# Designing a minibinder against a bacterial protein-tyrosine-phosphatase

Target, a bacterial protein-tyrosine-phosphatase: MNIIFVCYGNICRSTMAEFMMKHYVKKRGLEELYHIESAGTSRENLGDDTYYRAQQTLREHNIPYQKRRARQINQQDYEFFDYILCMDDNNLYTLKYMFNGDSFKKCHKIMSFSGSADDVADPWYTRNFEKTFEDLELGINAFLDKMEESGAHKN

Starting binder: SRAEELVRRIRSQPRLTRREKERAEALIRLAGSGAGERLSRSELIWGLNQVANMPGLDEELADAVVDFFEELIRAR

In silico complex, binder last:
């Protein structure tokens, strides 16, 4: 199953989600079933590594991470990934614009899997990376639980 | 200045190499200078990550460096 997390800049929310989901699928014994990446809707931070405060939050929660470079999502990504998991309504709007209305219905806010219409707020503005971590943890585990219920983890 | 205060604290870090101290000093001084006004948001974020992730830098000083760069980025 091919998963890409998307936020605006690809240095905070989507990077945290990528490393968190990689860790959670490994802990669940599902690593072989998932291919996980992240990207941004913007080129603003192209080539940048994960933001220091996002790294700090991942370390505080014992989530492994590694060096990577921010990139913008493109048409090849839309074709390749099964799920495009974004953070907020602005992300979702931009993705639908970029990909001709998302006719294959690949784009979802991550919190929608927990039954919520809420955004994962941009910690650049809230200054609260711990809240972002908590929201992502809830949404990612709800996603994985839903995939389990649908039989996606069965061989 | 705030930049010079951070540089003095960095110079006193016993676990940083001479090269790391010189690099941190250069990045902080450039960011805080008049010439630093031409640095992009991305270049400031890059500089922030370079200094704050130095292995020998204590957490309190790393946070102070991050605060310094964040104020410059938000002023843009």
């Amino acid at each position: 199953m091919n998963i890409i997390f998307v936020c605006y800049g690809n240095i905070c929310r989507s990077t945290m989600a990528e490393f968190m989901m990689k860790h959670y699928v490994k802990k669940r014994g599902l690593e072989e079933l998932y291919h996980i990446e992240s990207a941004g809707t913007s080129r603003e931070n192209l080539g940048d590594d994960t933001y220091y405060r996002a790294q700090q939050t991942l370390r505080e929660h014992n989530i492994p991470y590694q060096k990577r470079r921010a990139r913008q999502i493109n048409q090849q990504d839309y074709e390749f990934f099964d799920y495009i998991l974004c953070m907020d309504d602005n992300n979702l709007y931009t993705l639908k614009y970029m990909f001709n209305g998302d006719s294959f219905k690949k784009c979802h806010k991550i919190m929608s899997f927990s039954g919520s219409a809420d955004d994962v707020a941009d910690p650049w503005y809230t200054r609260n990376f711990e809240k972002t971590f908590e929201d992502l943890e809830l949404g990612i585990n709800a996603f994985l639980d839903k995939m389990e219920e649908s039989g996606a983890h069965k061989n | 200045s705030r930049a010079e205060e951070l540089v003095r604290r960095i110079r006193s870090q016993p676990r940083l190499t001479r090269r790391e101290k010189e690099r941190a000093e250069a990045l902080i001084r450039l960011a805080g200078s008049g010439a630093g006004e031409r640095l992009s948001r991305s270049e400031l974020i890059w500089g922030l990550n370079q200094v704050a992730n130095m292995p020998g830098l204590d957490e309190e000083l790393a946070d102070a460096v991050v605060d310094f760069f964040e104020e410059l980025i938000r002023a843009r």

All structures and effects on binding here are computed predictions, plausible but unmeasured.

## 1. V66W

Q: Binder V66, in helix 5, rests against target Y52 and R53. Is binding better after V66W, or not?

A: Not better. It is predicted to be far worse, and the variant has no reliable placement on the target. Tryptophan is probably too bulky for the space valine occupies. The starting binder remains the working design.

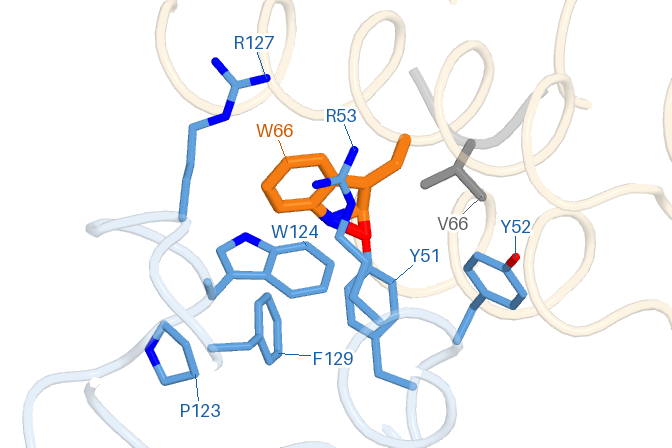
V66W near target Y51, Y52, R53 and W124, with the old side chain in gray, the new one in orange and target residues in blue. Dashes in these pictures mark polar contacts in a single prediction; the description keeps to bonds found in a majority of the models.

## 2. V66I

Q: Consider V66I, a smaller change to the same valine beside target Y52 and R53. Is it worth it?

A: Probably not; binding is predicted to fall sharply, and no convincing complex emerges. Isoleucine keeps valine's branched, nonpolar character and adds just one carbon, which suggests there is very little room to spare. V66 stays.

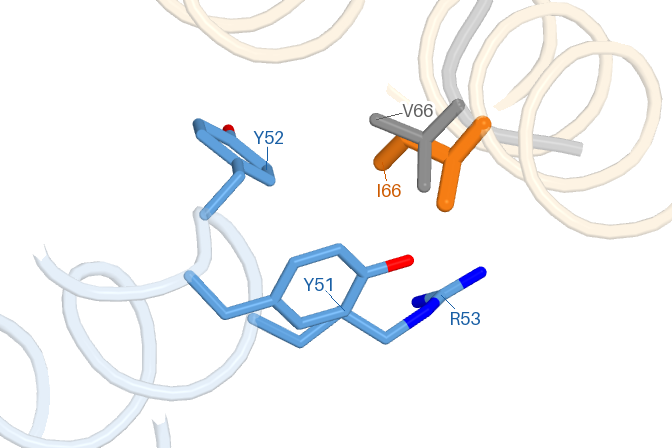
V66I beside target Y51, Y52 and R53.

## 3. I45E and R74V

Q: Binder I45, in helix 4, lies against target Y51. Binder R74, in helix 5, hydrogen-bonds to the backbone of target W124 and touches the similarly charged target R127. Is I45E with R74V an improvement or a regression?

A: A large predicted regression, with no dependable bound arrangement, so neither substitution is kept. Putting a charge against an aromatic ring may be costly, as may shortening residue 74, but this variant cannot separate the effects.

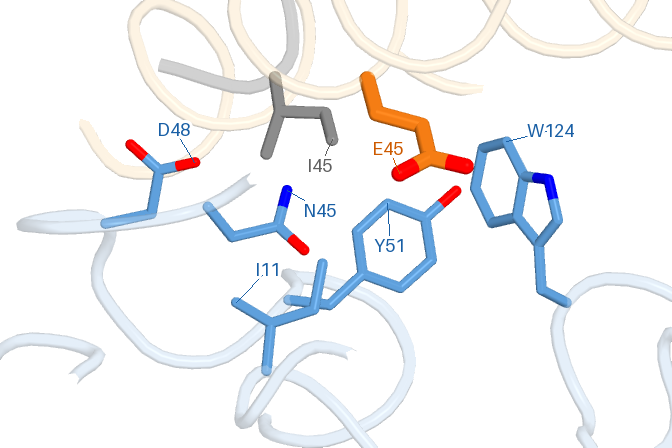
I45E among target I11, N45, D48, Y51 and W124.

## 4. A52E

Q: The methyl group of binder A52, in helix 4, touches target Y52. What is the expected binding outcome of A52E?

A: Binding is expected to be severely impaired, and the new contacts are uncertain. Glutamate is longer than alanine and prefers to stay hydrated, so both size and charge may be unwelcome against the tyrosine. A52 stays.

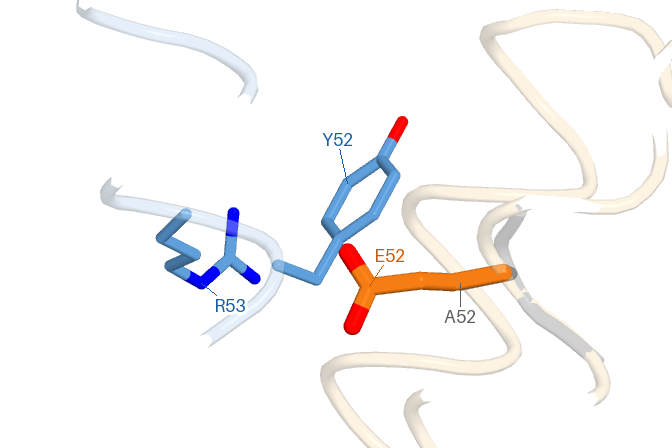
A52E overlaid on the earlier design's pose, with target Y52 and R53.

## 5. R74M

Q: Binder R74 bonds to the backbone of target W124 but brings a positive charge close to target R127. Could R74M cost the binder some of its grip?

A: No, the predicted grip stays about as before. Methionine only grazes those residues. Elsewhere, binder R41 and I45 gain contact with target W124, and binder E70 forms a salt bridge with target R127.

These gains and the relief of charge repulsion may offset the lost hydrogen bond. Arginine appears dispensable, which casts suspicion on I45E in variant 3, although valine need not behave like methionine. The working design keeps R74.

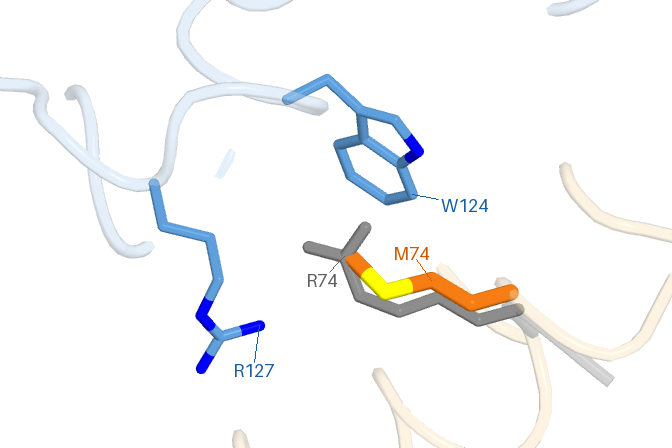
R74M beside target W124 and R127.

## 6. A52V

Q: Binder A52 sits against target Y52. Could you say whether A52V, which keeps the position nonpolar, is favorable for binding?

A: No, it is predicted to be unfavorable, and the binder cannot be placed with confidence. Since uncharged valine also does harm, the added bulk it shares with glutamate is the likelier problem. Alanine is retained.

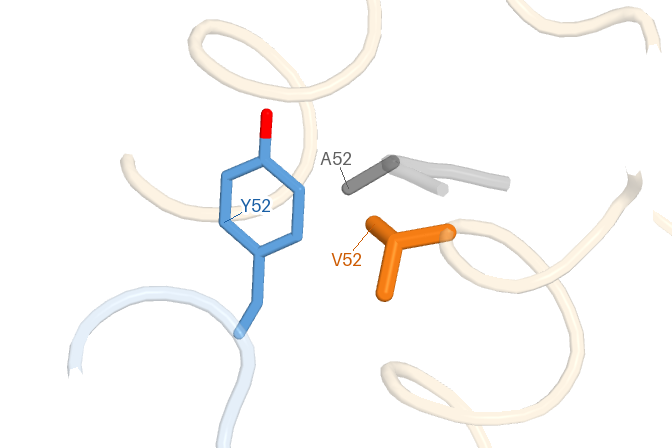
A52V next to target Y52.

## 7. D63N

Q: Binder D63, in helix 5, makes a salt bridge with target R53 and a hydrogen bond to target Q56. Is binding better after D63N, or not?

A: Better, yes, according to the prediction. Asparagine has nearly the same shape without the charge, and it keeps the bond to target Q56 while giving up the salt bridge.

The contacts alone do not explain the gain. Binder D67 and E70 already pair with target R53, so another acid may cost more in repulsion and lost hydration than it returns. D63N enters the working design.

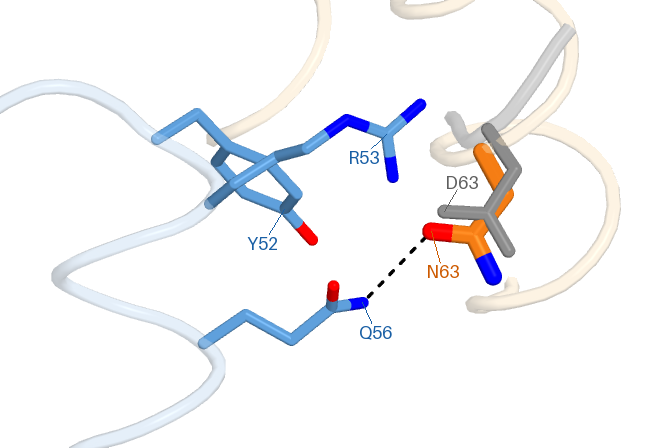
D63N with target Y52, R53 and Q56.

## 8. V66A

Q: Consider V66A, which trims the binder side chain lying against target Y52 and R53. Is it worth it?

A: Probably, yes. A gain in binding is predicted. Alanine still touches target Y52 but no longer reaches R53. New hydrogen bonds link binder N53 to target R59 and binder N63 to target R53, while binder E59 loses its bond to target Q56.

Taken with the tryptophan and isoleucine results, this suggests that a smaller side chain lets helix 5 settle more comfortably. V66A is carried forward.

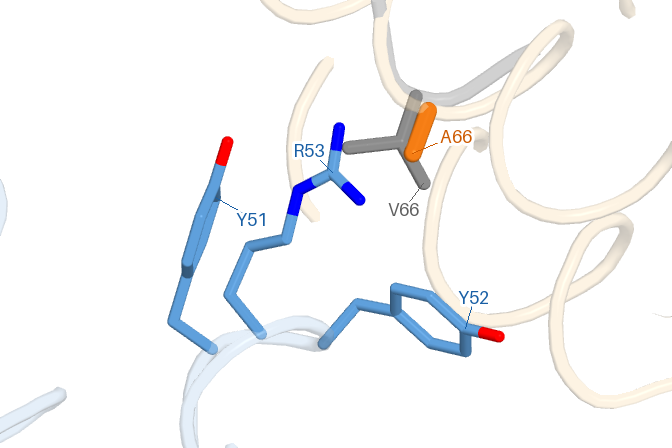
V66A beside target Y51, Y52 and R53.

## 9. L48W

Q: Binder L48, in helix 4, now nestles against target Y51 and Y52. Is L48W an improvement or a regression over the working design?

A: A steep regression in predicted binding, with no trustworthy docked structure. Tryptophan can stack with tyrosines, but its large, rigid rings probably cannot fit where leucine does. L48 stays.

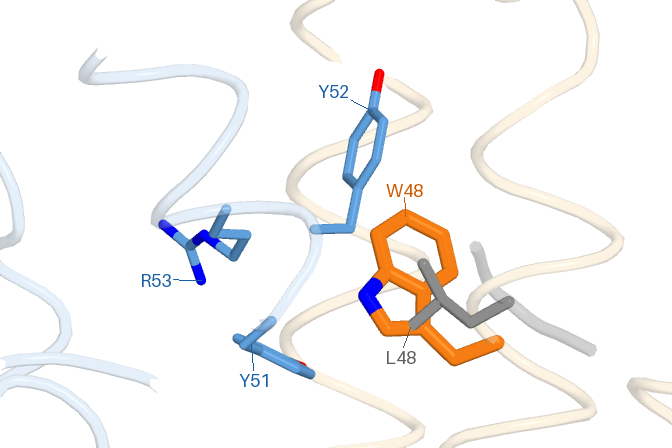
L48W near target Y51, Y52 and R53.

## 10. E70G

Q: Binder E70, in helix 5, lies along target Y51 and R53, hydrogen-bonding to the tyrosine and forming a salt bridge with the arginine. What binding outcome is expected from E70G?

A: Binding is expected to be greatly impaired, and the binder's position becomes uncertain. Glycine has no side chain to make these interactions and tends to destabilize helices, so either effect could contribute. E70 is retained.

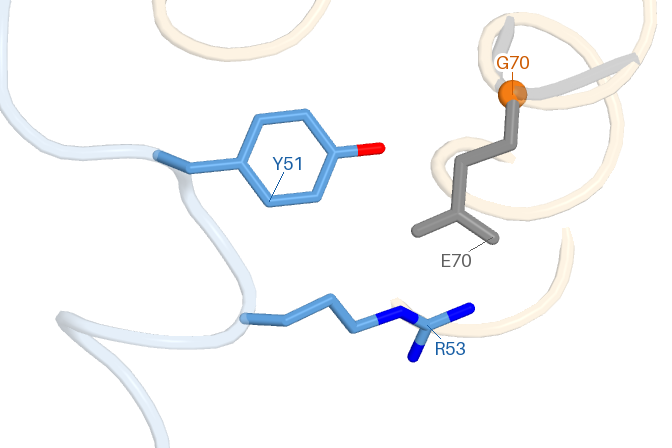
E70G overlaid on the earlier design's pose, with target Y51 and R53.

## 11. A52V

Q: With D63N and V66A in place, binder A52 still touches target Y52. Could A52V cost this version some of its grip?

A: Yes, the modelled grip loosens greatly, and no clear binding mode is found. Trimming binder position 66 apparently frees no usable room at position 52. The working design is unchanged.

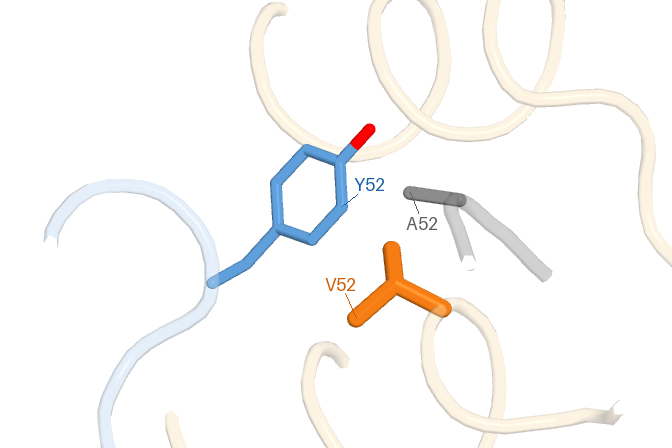
A52V alongside target Y52.

## 12. A66R

Q: Binder A66 contacts target Y52. Would A66R be a favorable substitution for binding?

A: No, it is predicted to be strongly unfavorable, leaving no dependable picture of the contacts. Arginine probably crowds the site, as tryptophan and isoleucine seem to, and nearby target R53 may also repel its charge. A66 stays.

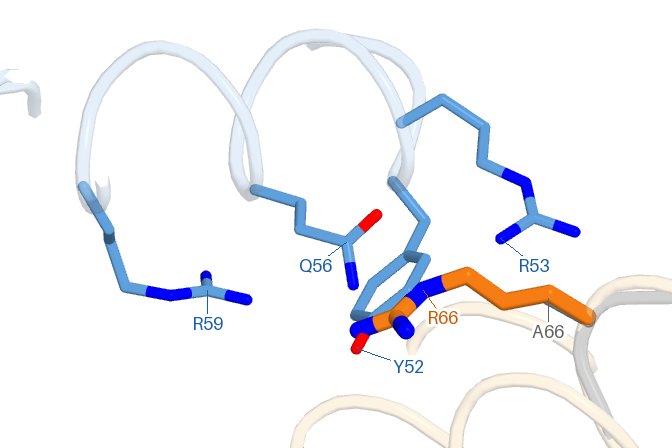
A66R overlaid on the earlier design's pose, with target Y52, R53, Q56 and R59.

## 13. N53L

Q: Binder N53, in helix 4, touches target Y52 and hydrogen-bonds to target Q55 and R59. Is binding better after N53L, or not?

A: Yes, predicted binding is better. Leucine gives up those hydrogen bonds and lies against target Y52 and Q55. Binder N49 gains a bond to the backbone of target D49 and contact with target Y51, and binder R41 meets target W124. Meanwhile, binder S42 loses its bond to target D48, and binder E70 loses its close packing with target Y51 and R53.

Covering the tyrosine with a nonpolar side chain may be worth more than hydrogen bonds that water can also supply. N53L joins the working design.

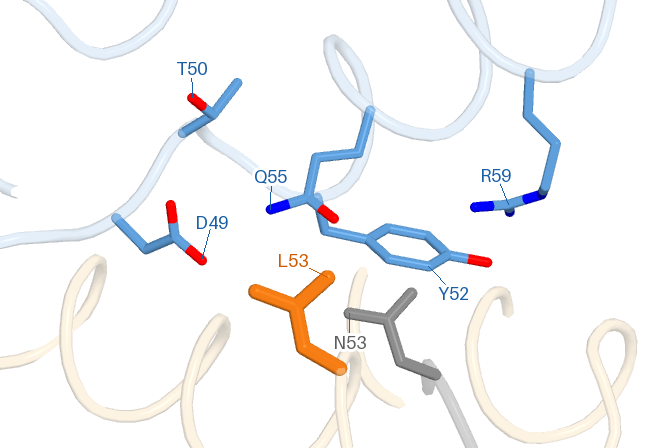
N53L among target D49, T50, Y52, Q55 and R59.

## 14. S42A and R76K

Q: Binder S42, in helix 4, now leans on target E44, while binder R76, in the terminal loop, has no lasting target contact. Are S42A and R76K together worth it?

A: Probably, yes; binding is predicted to improve. A42 keeps the contact with target E44, K76 makes no consistent contact, and binder R41 parts from target W124.

The contacts offer no clear explanation. Alanine may steady the helix better than a serine that has lost its bonding partner, but neither substitution can be credited alone. Both are carried forward.

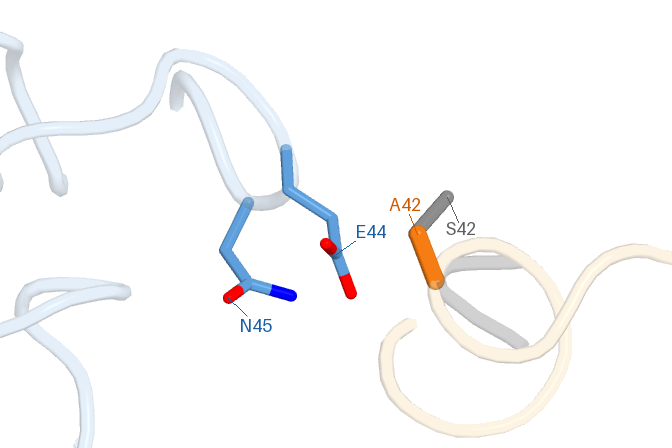
S42A beside target E44 and N45.

## 15. A52V

Q: Binder A52 still meets target Y52, now with binder L53 beside it. In this setting, is A52V an improvement or a regression?

A: A large predicted regression. Valine does touch target Y52, but other contacts disappear: binder I45 with target Y51, binder L53 with target Q55, and the hydrogen bond from binder N49 to the backbone of target T50. The extra bulk seems to prop helix 4 away from the surface. A52 stays.

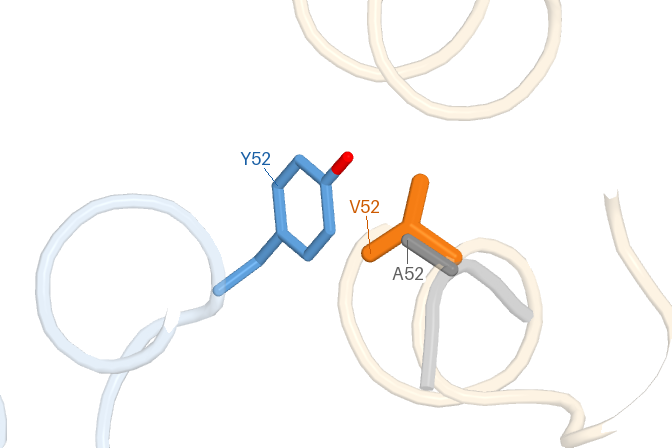
A52V with target Y52.

## 16. L72R and R74Y

Q: In helix 5, binder L72 makes no persistent target contact, and binder R74 lies against target R127 despite their like charges. What is the expected binding outcome of L72R with R74Y?

A: Binding is expected to be comparable to the working design's. Binder R72 finds no regular partner, while Y74 rests on target W124 and R127 and hydrogen-bonds to the W124 backbone.

The added contacts bring no clear benefit. Position 74 may simply matter little, as R74M suggests, though the substitutions could also offset each other. Neither is kept.

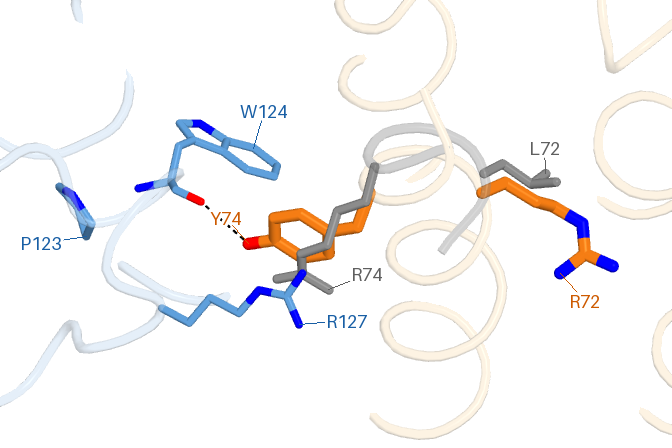
The R74Y and L72R variant near target P123, W124 and R127.

## What this target wants from a binder

The best design overall carries S42A, N53L, D63N, V66A and R76K. It is predicted to bind far better than the starting binder, and its interface is modelled with confidence.

Final sequence: SRAEELVRRIRSQPRLTRREKERAEALIRLAGSGAGERLSRAELIWGLNQVALMPGLDEELANAVADFFEELIRAK

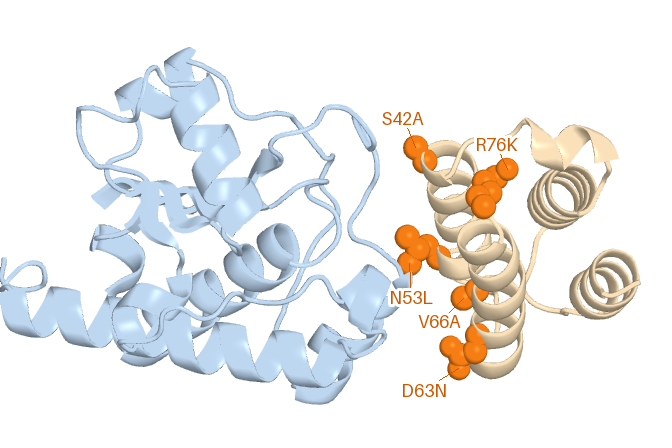
The final complex, with the target in pale blue, the binder in pale orange and side chains that differ from the start as orange spheres.

The predictions favor a close, nonpolar fit of binder helices 4 and 5 around target Y51 and Y52. Binder I45 and L48 cover target Y51 with medium-sized aliphatic side chains. Target Y52 meets binder A52, A62 and A66, along with L53. Alanine is the best residue tried at binder positions 52 and 66, whereas position 53 favors leucine over asparagine.

Polar contacts surround this core. Binder N49 hydrogen-bonds to the target backbone at D49, T50 and Y52, and binder E59 to target Q56. Binder D67 and E70 form salt bridges with target R53, and E70 also bonds to target Y51. At binder position 63, a neutral amide bonding to target Y52 and Q56 is preferred to another acid. Further out, binder A42 touches target E44, binder W46 touches target D48, and binder I45 and I73 meet target W124. Several of these positions are never varied, so their preferences remain untested, while position 74 appears to accept methionine or tyrosine without gain.

The predictions argue against enlarging the binder's alanines at 52 and 66, putting tryptophan at 48, replacing E70 with glycine and, less certainly, placing a negative charge at 45. Above all, they favor small side chains where the binder's helices appear to pass closest to target Y52.